Biochemist: The target is a toxin from unclassified Bacteroidota, possibly just one domain of it: MKLSDHAKFKLEIYNISELKIINTCRMSAAEYFDKLEGSHIKIIEIQKKLFAVVYNKESQLIITVYKTDLKTIKNRQKIKDGFNI

The starting design is an 86-residue minibinder: MLERMRRFKRKLLRIKYFLDKKDYERAFLEFDEITSKSFDYAEMLGLSNVRERIVKAMKDVDALKSFVDELIAKADSAVKELEAQQ

Structure prediction before any mutation:
């Protein structure tokens, strides 16, 4: 996996290494498809915080990363243009 | 383009709602997500130093309020211009 320039910017804000994100994505991830954005998402946990990793499945490029929580993920599974498994 | 800008504006208004209610944790979480998914729209709206603005807005409630208010105003103007073209 490689990171986009934008994803690197987000990781700098969080003070999380690129290697940490890549290794965590490889070892454990709940995976979803974001129907609204048309993107694949891995949900990972680092230091007891949840992150959504938006990636391109074909290129294995990490497009961006954002913080999330279980409430948001559960709500996204309920709505029409939310998350699919 | 019009529907995407309307959605961007709606996300900004939701952040503003949480700020007005002083639910800052939810406001910051929603802002963090929008910076990942829709942020090219801020640059398309002609804002400069967008990355610096994001960093400040993630750390300071007043910076977040100011940035969100500016983004709402610009997004609203863009929506109205696009609607007039239909």
């Amino acid at each position: 996996m490689k990171l986009s320039d934008h994803a690197k910017f987000k990781l700098e804000i969080y003070n999380i290494s690129e290697l940490k994100i890549i290794n965590t994505c490889r070892m454990s991830a709940a995976e979803y498809f974001d129907k609204l954005e048309g993107s694949h998402i891995k949900i990972i946990e680092i230091q007891k915080k949840l992150f959504a990793v938006v990636y391109n499945k074909e290129s294995q490029l990490i497009i961006t990363v954002y913080k999330t929580d279980l409430k948001t993920i559960k709500n996204r599974q309920k709505i029409k243009d939310g998350f699919n498994i | 383009m019009l529907e995407r800008m309307r959605r961007f504006k709606r996300k900004l208004l939701r952040i503003k709602y949480f700020l007005d209610k002083k639910d800052y944790e939810r406001a910051f979480l929603e802002f963090d997500e929008i910076t990942s998914k829709s942020f090219d729209y801020a640059e398309m709206l002609g804002l400069s130093n967008v990355r610096e603005r994001i960093v400040k807005a993630m750390k300071d409630v007043d910076a977040l309020k100011s940035f969100v208010d500016e983004l709402i105003a610009k997004a609203d103007s863009a929506v109205k211009e696009l609607e007039a073209q239909q």

How does it sit?

Structural biologist: Its second helix lies across the target's strand at T64 to K67, reaching K10 and Y14 on one side and D69, T72 and R76 on the other. Its third helix covers target F9 and I13, and its first meets the loop at target L36 and E37. Every structure and every effect on binding here comes from computation, not experiment.

Biochemist: The opening round is R26N+E33W, in the binder's second helix. What do the original residues touch?

Structural biologist: R26 forms a salt bridge with target D69 and hydrogen-bonds to T72, while E33 packs on target Y66 and pairs with R76. The change is predicted to be strongly deleterious. N26 has no steady contact, and W33 lies against Y66 and R76 without a charge. Either lost salt bridge could be responsible.

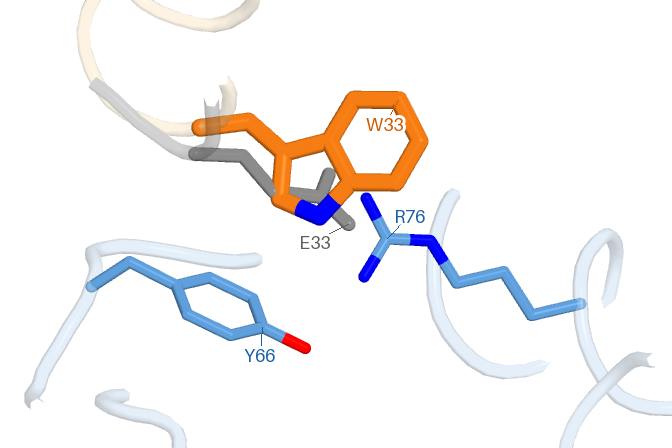
E33W near target Y66 and R76, with the old side chain gray, the new one orange and target residues blue. These views use one predicted model apiece and draw its polar contacts as dashes; the text counts only contacts that most of the models share.

Biochemist: What about R51K, in the third helix?

Structural biologist: R51 pairs with target D5 and rests on F9. Lysine is predicted to be neutral, so the baseline stays. It keeps the F9 contact without the salt bridge, suggesting that this particular pairing adds little.

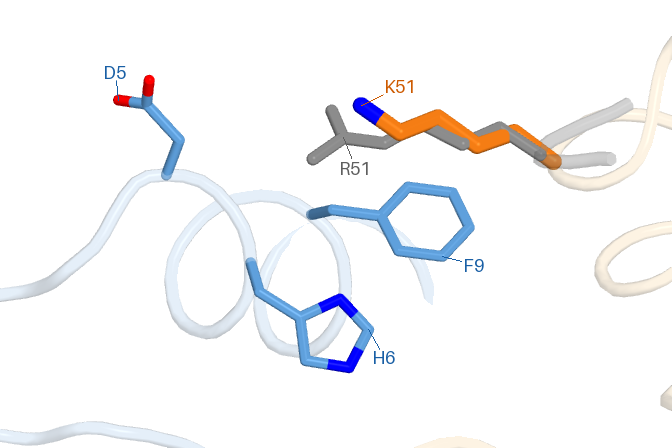
R51K beside target D5, H6 and F9.

Biochemist: And L29M+D32E, both in the second helix?

Structural biologist: L29 packs on target K67, T68 and D69. D32 forms a salt bridge with target K10, hydrogen-bonds to Y14 and the K67 backbone, and packs on Y66. The pair scores below the baseline. M29 loses K67, and E32 keeps only Y14 and K67. Glutamate may be too long for that network, though methionine could share the blame.

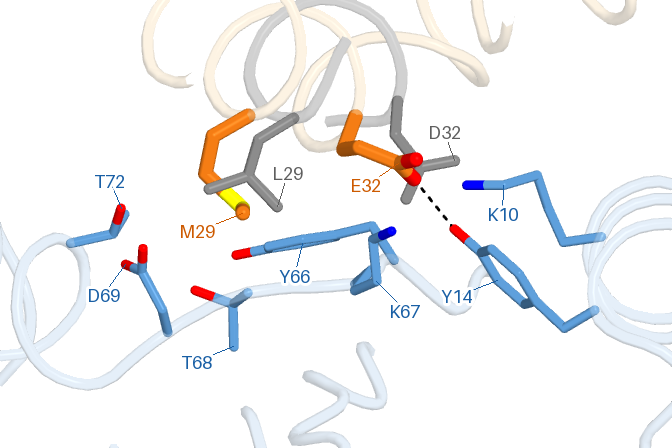
L29M and D32E among target K10, Y14 and Y66 to D69.

Biochemist: How does R7Y+R51D fare?

Structural biologist: R7, in the first helix, packs on target L36, and R51 has its D5 and F9 contacts. The substitutions are predicted to destabilize the complex greatly. Both packing contacts survive, but D51 puts a negative charge near target D5. Repulsion is plausible, although the tyrosine's effect cannot be separated.

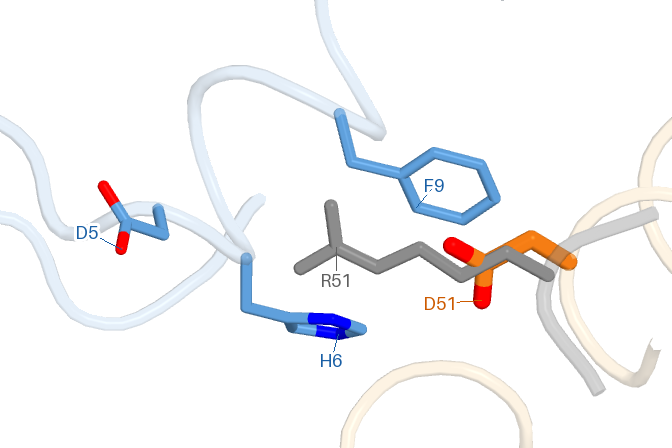
R51D with target D5, H6 and F9.

Biochemist: What happens with E33M+R51I?

Structural biologist: These replace the partners of target R76 and D5, and the design scores far below the baseline. M33 still touches Y66 and I51 still touches F9, but neither can form a salt bridge. Hydrophobic packing apparently cannot make up the difference.

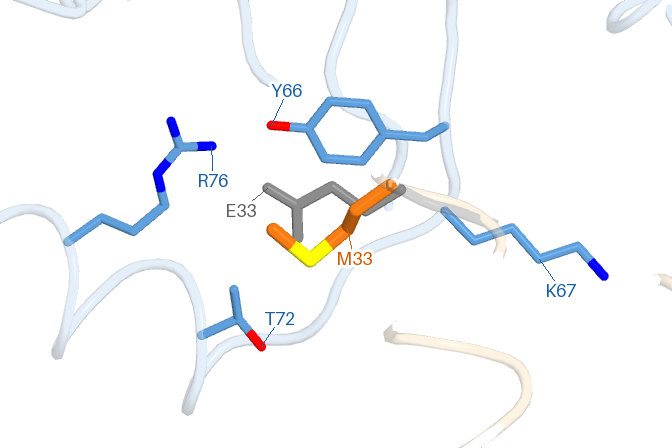
E33M with target Y66, K67, T72 and R76.

Biochemist: Next is E33L+S36A. What does binder S36 do?

Structural biologist: It hydrogen-bonds to target K10, T64 and the V65 backbone, and packs on Y66, as E33 does. A large destabilization is predicted. The pose shifts, with A36 meeting target H6 and L33 keeping Y66 but losing R76. That lost pairing may matter, but two substitutions and a movement obscure the cause.

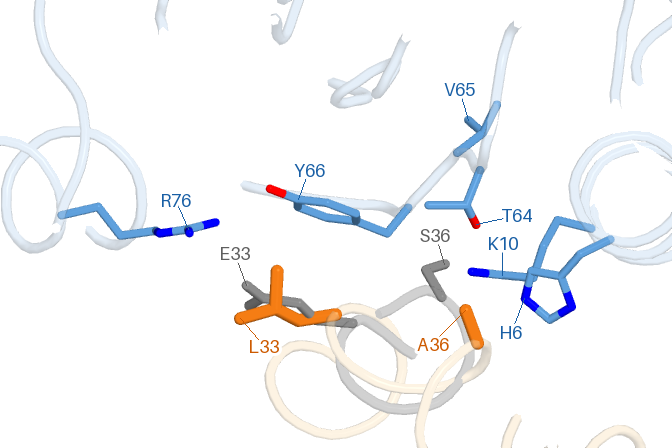
E33L and S36A near target H6, K10, T64, Y66 and R76.

Biochemist: And E33M alone?

Structural biologist: Replacing just the glutamate on target Y66 and R76 is predicted to be deleterious. Methionine packs on Y66, T72 and R76, so the missing charge is the likely cost. The drop is smaller than with E33M+R51I, implying that isoleucine adds its own penalty.

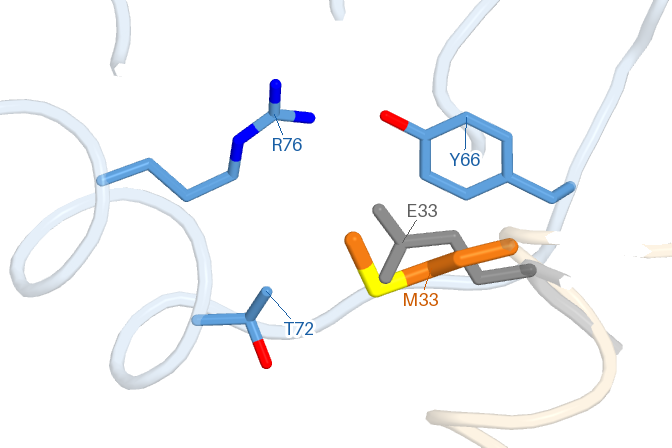
E33M against target Y66, T72 and R76.

Biochemist: What does D32L do?

Structural biologist: It removes the aspartate linking target K10, Y14 and K67, and scores far below the baseline. No reliable binding pose emerges. Leucine has a similar shape but no side-chain charge or hydrogen bonds, so this site probably needs polar chemistry.

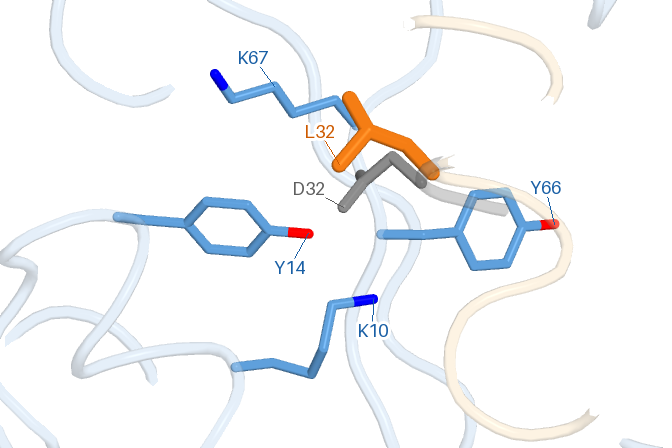
D32L laid onto the earlier design's pose, with target K10, Y14, Y66 and K67.

Biochemist: How about K11R+Y41F?

Structural biologist: K11, in the first helix, pairs with target E37, while Y41, in the second, has no steady target contact. Together the substitutions are predicted to stabilize the complex, and this becomes the baseline. R11 only grazes target L36 and E37, and F41 still makes no lasting contact. The contacts do not explain the gain, and neither substitution can be credited alone.

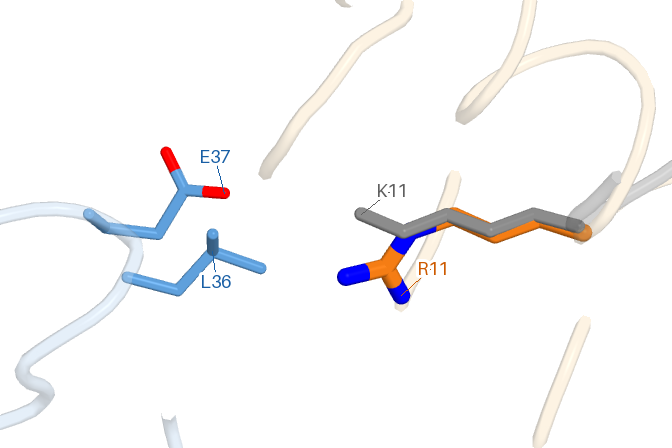
K11R near target L36 and E37.

Biochemist: On that baseline, what about E33F?

Structural biologist: E33 still sits on target Y66 and pairs with R76. Phenylalanine is predicted to be deleterious. Its ring packs on both, but that seems a poor trade for a carboxylate facing arginine.

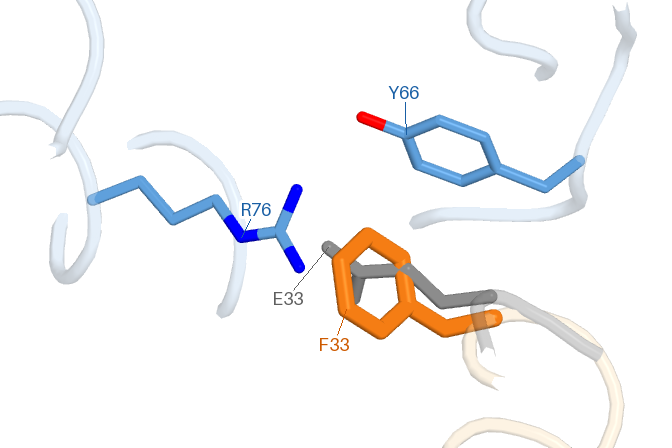
E33F against target Y66 and R76.

Biochemist: And R26T?

Structural biologist: Arginine here reaches target D69 and T72. Threonine scores below the baseline. It has no steady contact, probably being too short, and a new salt bridge between binder E30 and target R76 does not make up for it.

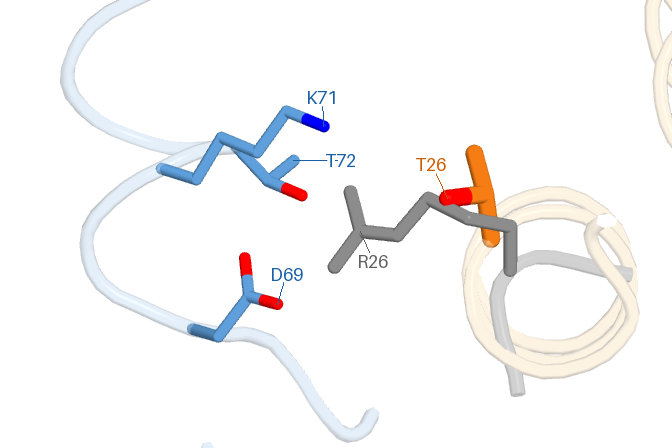
R26T with target D69, K71 and T72.

Biochemist: What comes of R26Y+R51L?

Structural biologist: The original arginines pair with target D69 and D5. Replacing both is predicted to be severely deleterious, and the binder finds no convincing placement. Losing positive charge at two separate patches may be the reason, but there are no dependable contacts to inspect.

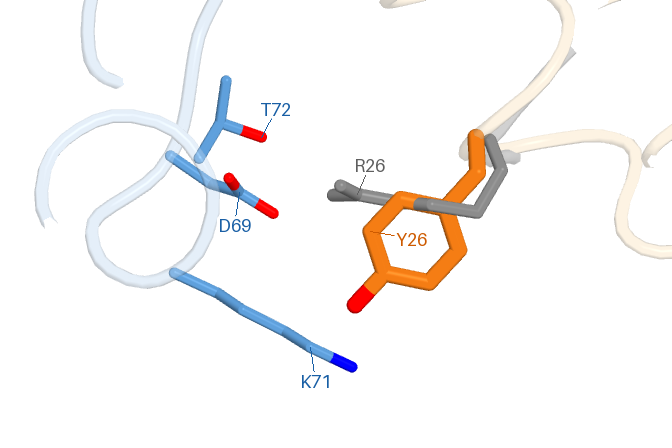
R26Y near target D69, K71 and T72.

Biochemist: What about E33I?

Structural biologist: Exchanging the glutamate at target Y66 and R76 for isoleucine is predicted to destabilize the complex sharply. Only the Y66 contact remains. Isoleucine lacks the charge and also misses R76, which methionine and phenylalanine at least touch on their own, perhaps explaining the larger loss.

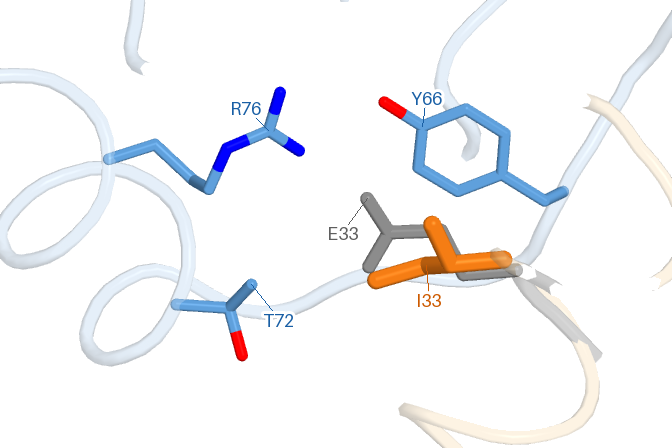
E33I with target Y66, T72 and R76.

Biochemist: And R26W+R51F?

Structural biologist: Aromatic rings replace the arginines that meet target D69 and T72, and D5 and F9. This lands far below the baseline, without a trustworthy pose. Large rings presumably cannot stand in for flexible, charged side chains at one or both sites.

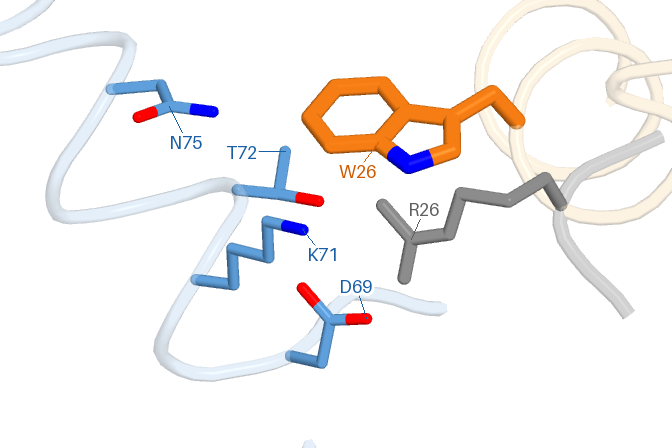
R26W near target D69, K71, T72 and N75.

Biochemist: How does R26F do by itself?

Structural biologist: It takes away the bonds to target D69 and T72, and the predicted effect is strongly deleterious. The ring merely brushes T72. A substitution at 26 can thus cause a large loss alone, probably because this polar patch offers a ring little to pack against.

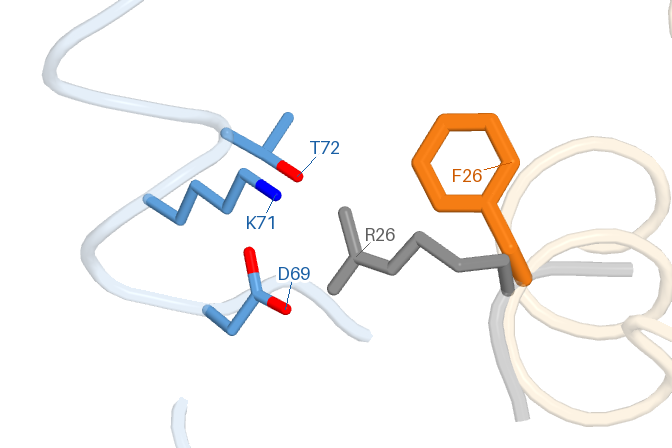
R26F beside target D69, K71 and T72.

Biochemist: What about S36L?

Structural biologist: The serine hydrogen-bonds to target K10, T64 and the V65 backbone, and touches Y66. Leucine is predicted to be beneficial, and joins the baseline. It gives up those contacts, packing on target H6 and hydrogen-bonding to it through the backbone, while binder T35 now bonds to H6 through its side chain. Leucine may bury more surface, but that is tentative, since alanine makes the same contacts in the lower-scoring E33L+S36A.

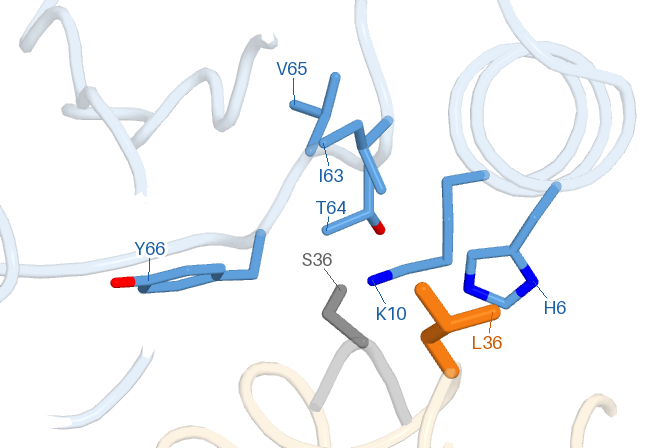
S36L among target H6, K10 and I63 to Y66.

Biochemist: From there, what does D32S+M58L do?

Structural biologist: D32 engages target K10, Y14, Y66 and K67, and M58, in the third helix, packs on target K10 and I13. The pair is predicted to destabilize the complex heavily. S32 hydrogen-bonds to Y14 and the K67 backbone, but holds K10 only through its own backbone, and L58 touches only I13. A looser hold on K10 from both positions is a likely cause.

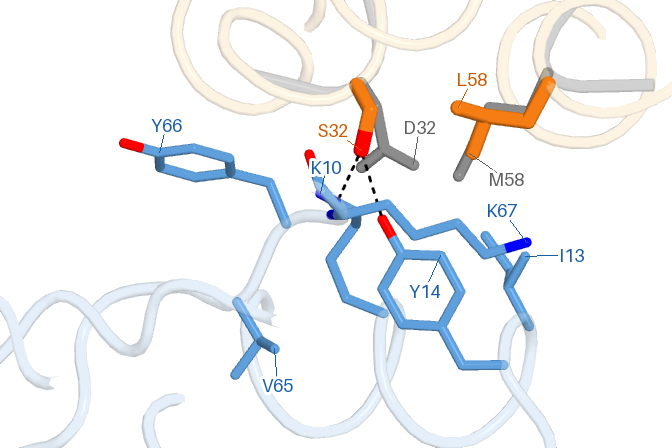
D32S and M58L around target K10, I13, Y14, Y66 and K67.

Biochemist: And K37Y, in the second helix?

Structural biologist: Binder K37 now forms a salt bridge with target E37. Tyrosine scores below the baseline. It packs on and hydrogen-bonds to E37, and binder R7 picks up a salt bridge there, yet a positive charge at 37 seems to suit that glutamate better.

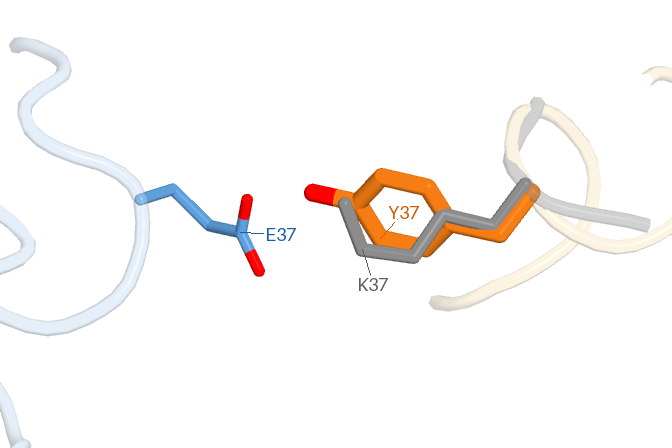
Binder K37Y facing target E37.

Biochemist: What about L29F+R51K?

Structural biologist: L29 lies on target K67, T68 and D69, and R51 now just packs on F9. The combination is predicted to be strongly deleterious, with no well-defined pose. Since R51K is neutral on the starting design, suspicion falls on the bulky phenylalanine, though it is never tested alone.

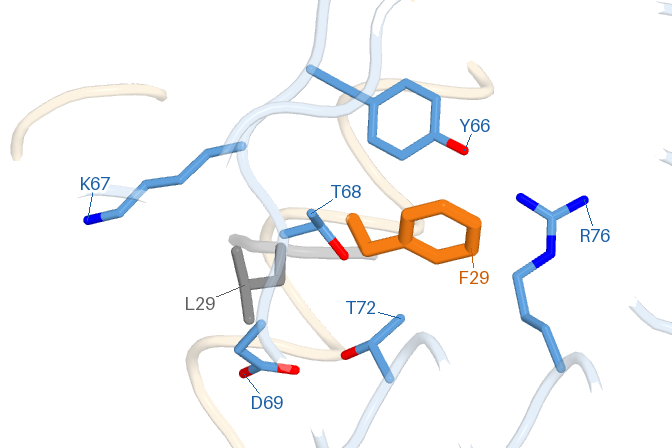
L29F near target Y66 to D69, T72 and R76.

Biochemist: Which design is best overall?

Structural biologist: The one carrying K11R+Y41F+S36L, which scores far above the start and has a confidently predicted interface: MLERMRRFKRRLLRIKYFLDKKDYERAFLEFDEITLKSFDFAEMLGLSNVRERIVKAMKDVDALKSFVDELIAKADSAVKELEAQQ

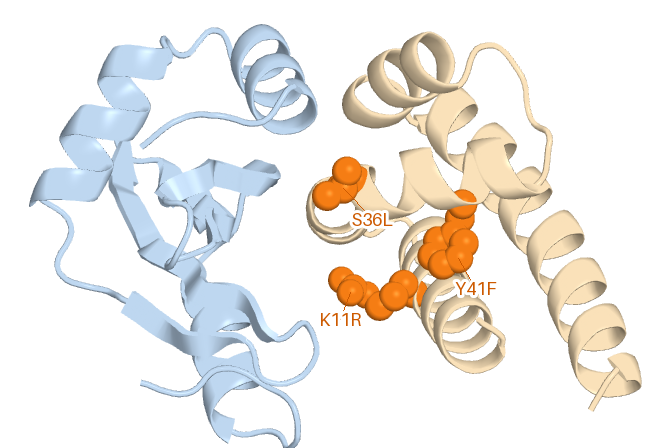
The final complex, with the target pale blue, the binder pale orange and side chains that differ from the start as orange spheres.

Biochemist: So what does this target want from a binder?

Structural biologist: The predictions favor a second helix with well-placed charges: arginine at 26 for target D69 and T72, aspartate at 32 for K10 and Y14, glutamate at 33 for R76, and lysine at 37 for E37. Among these, they favor leucine at 29 against target K67 to D69, and leucine at 36 against H6. Binder F39, I54, V55 and M58 cover target H6, F9 and I13 in the model, though none is tested alone. Position 51, over target F9, appears to accept arginine or lysine, and R11 with F41 is favored as a pair, for unclear reasons.

The predictions argue against hydrophobic or aromatic replacements for those second-helix charges, even when packing survives. Less certainly, they also disfavor extra bulk at 29 and acidic or hydrophobic residues at 51.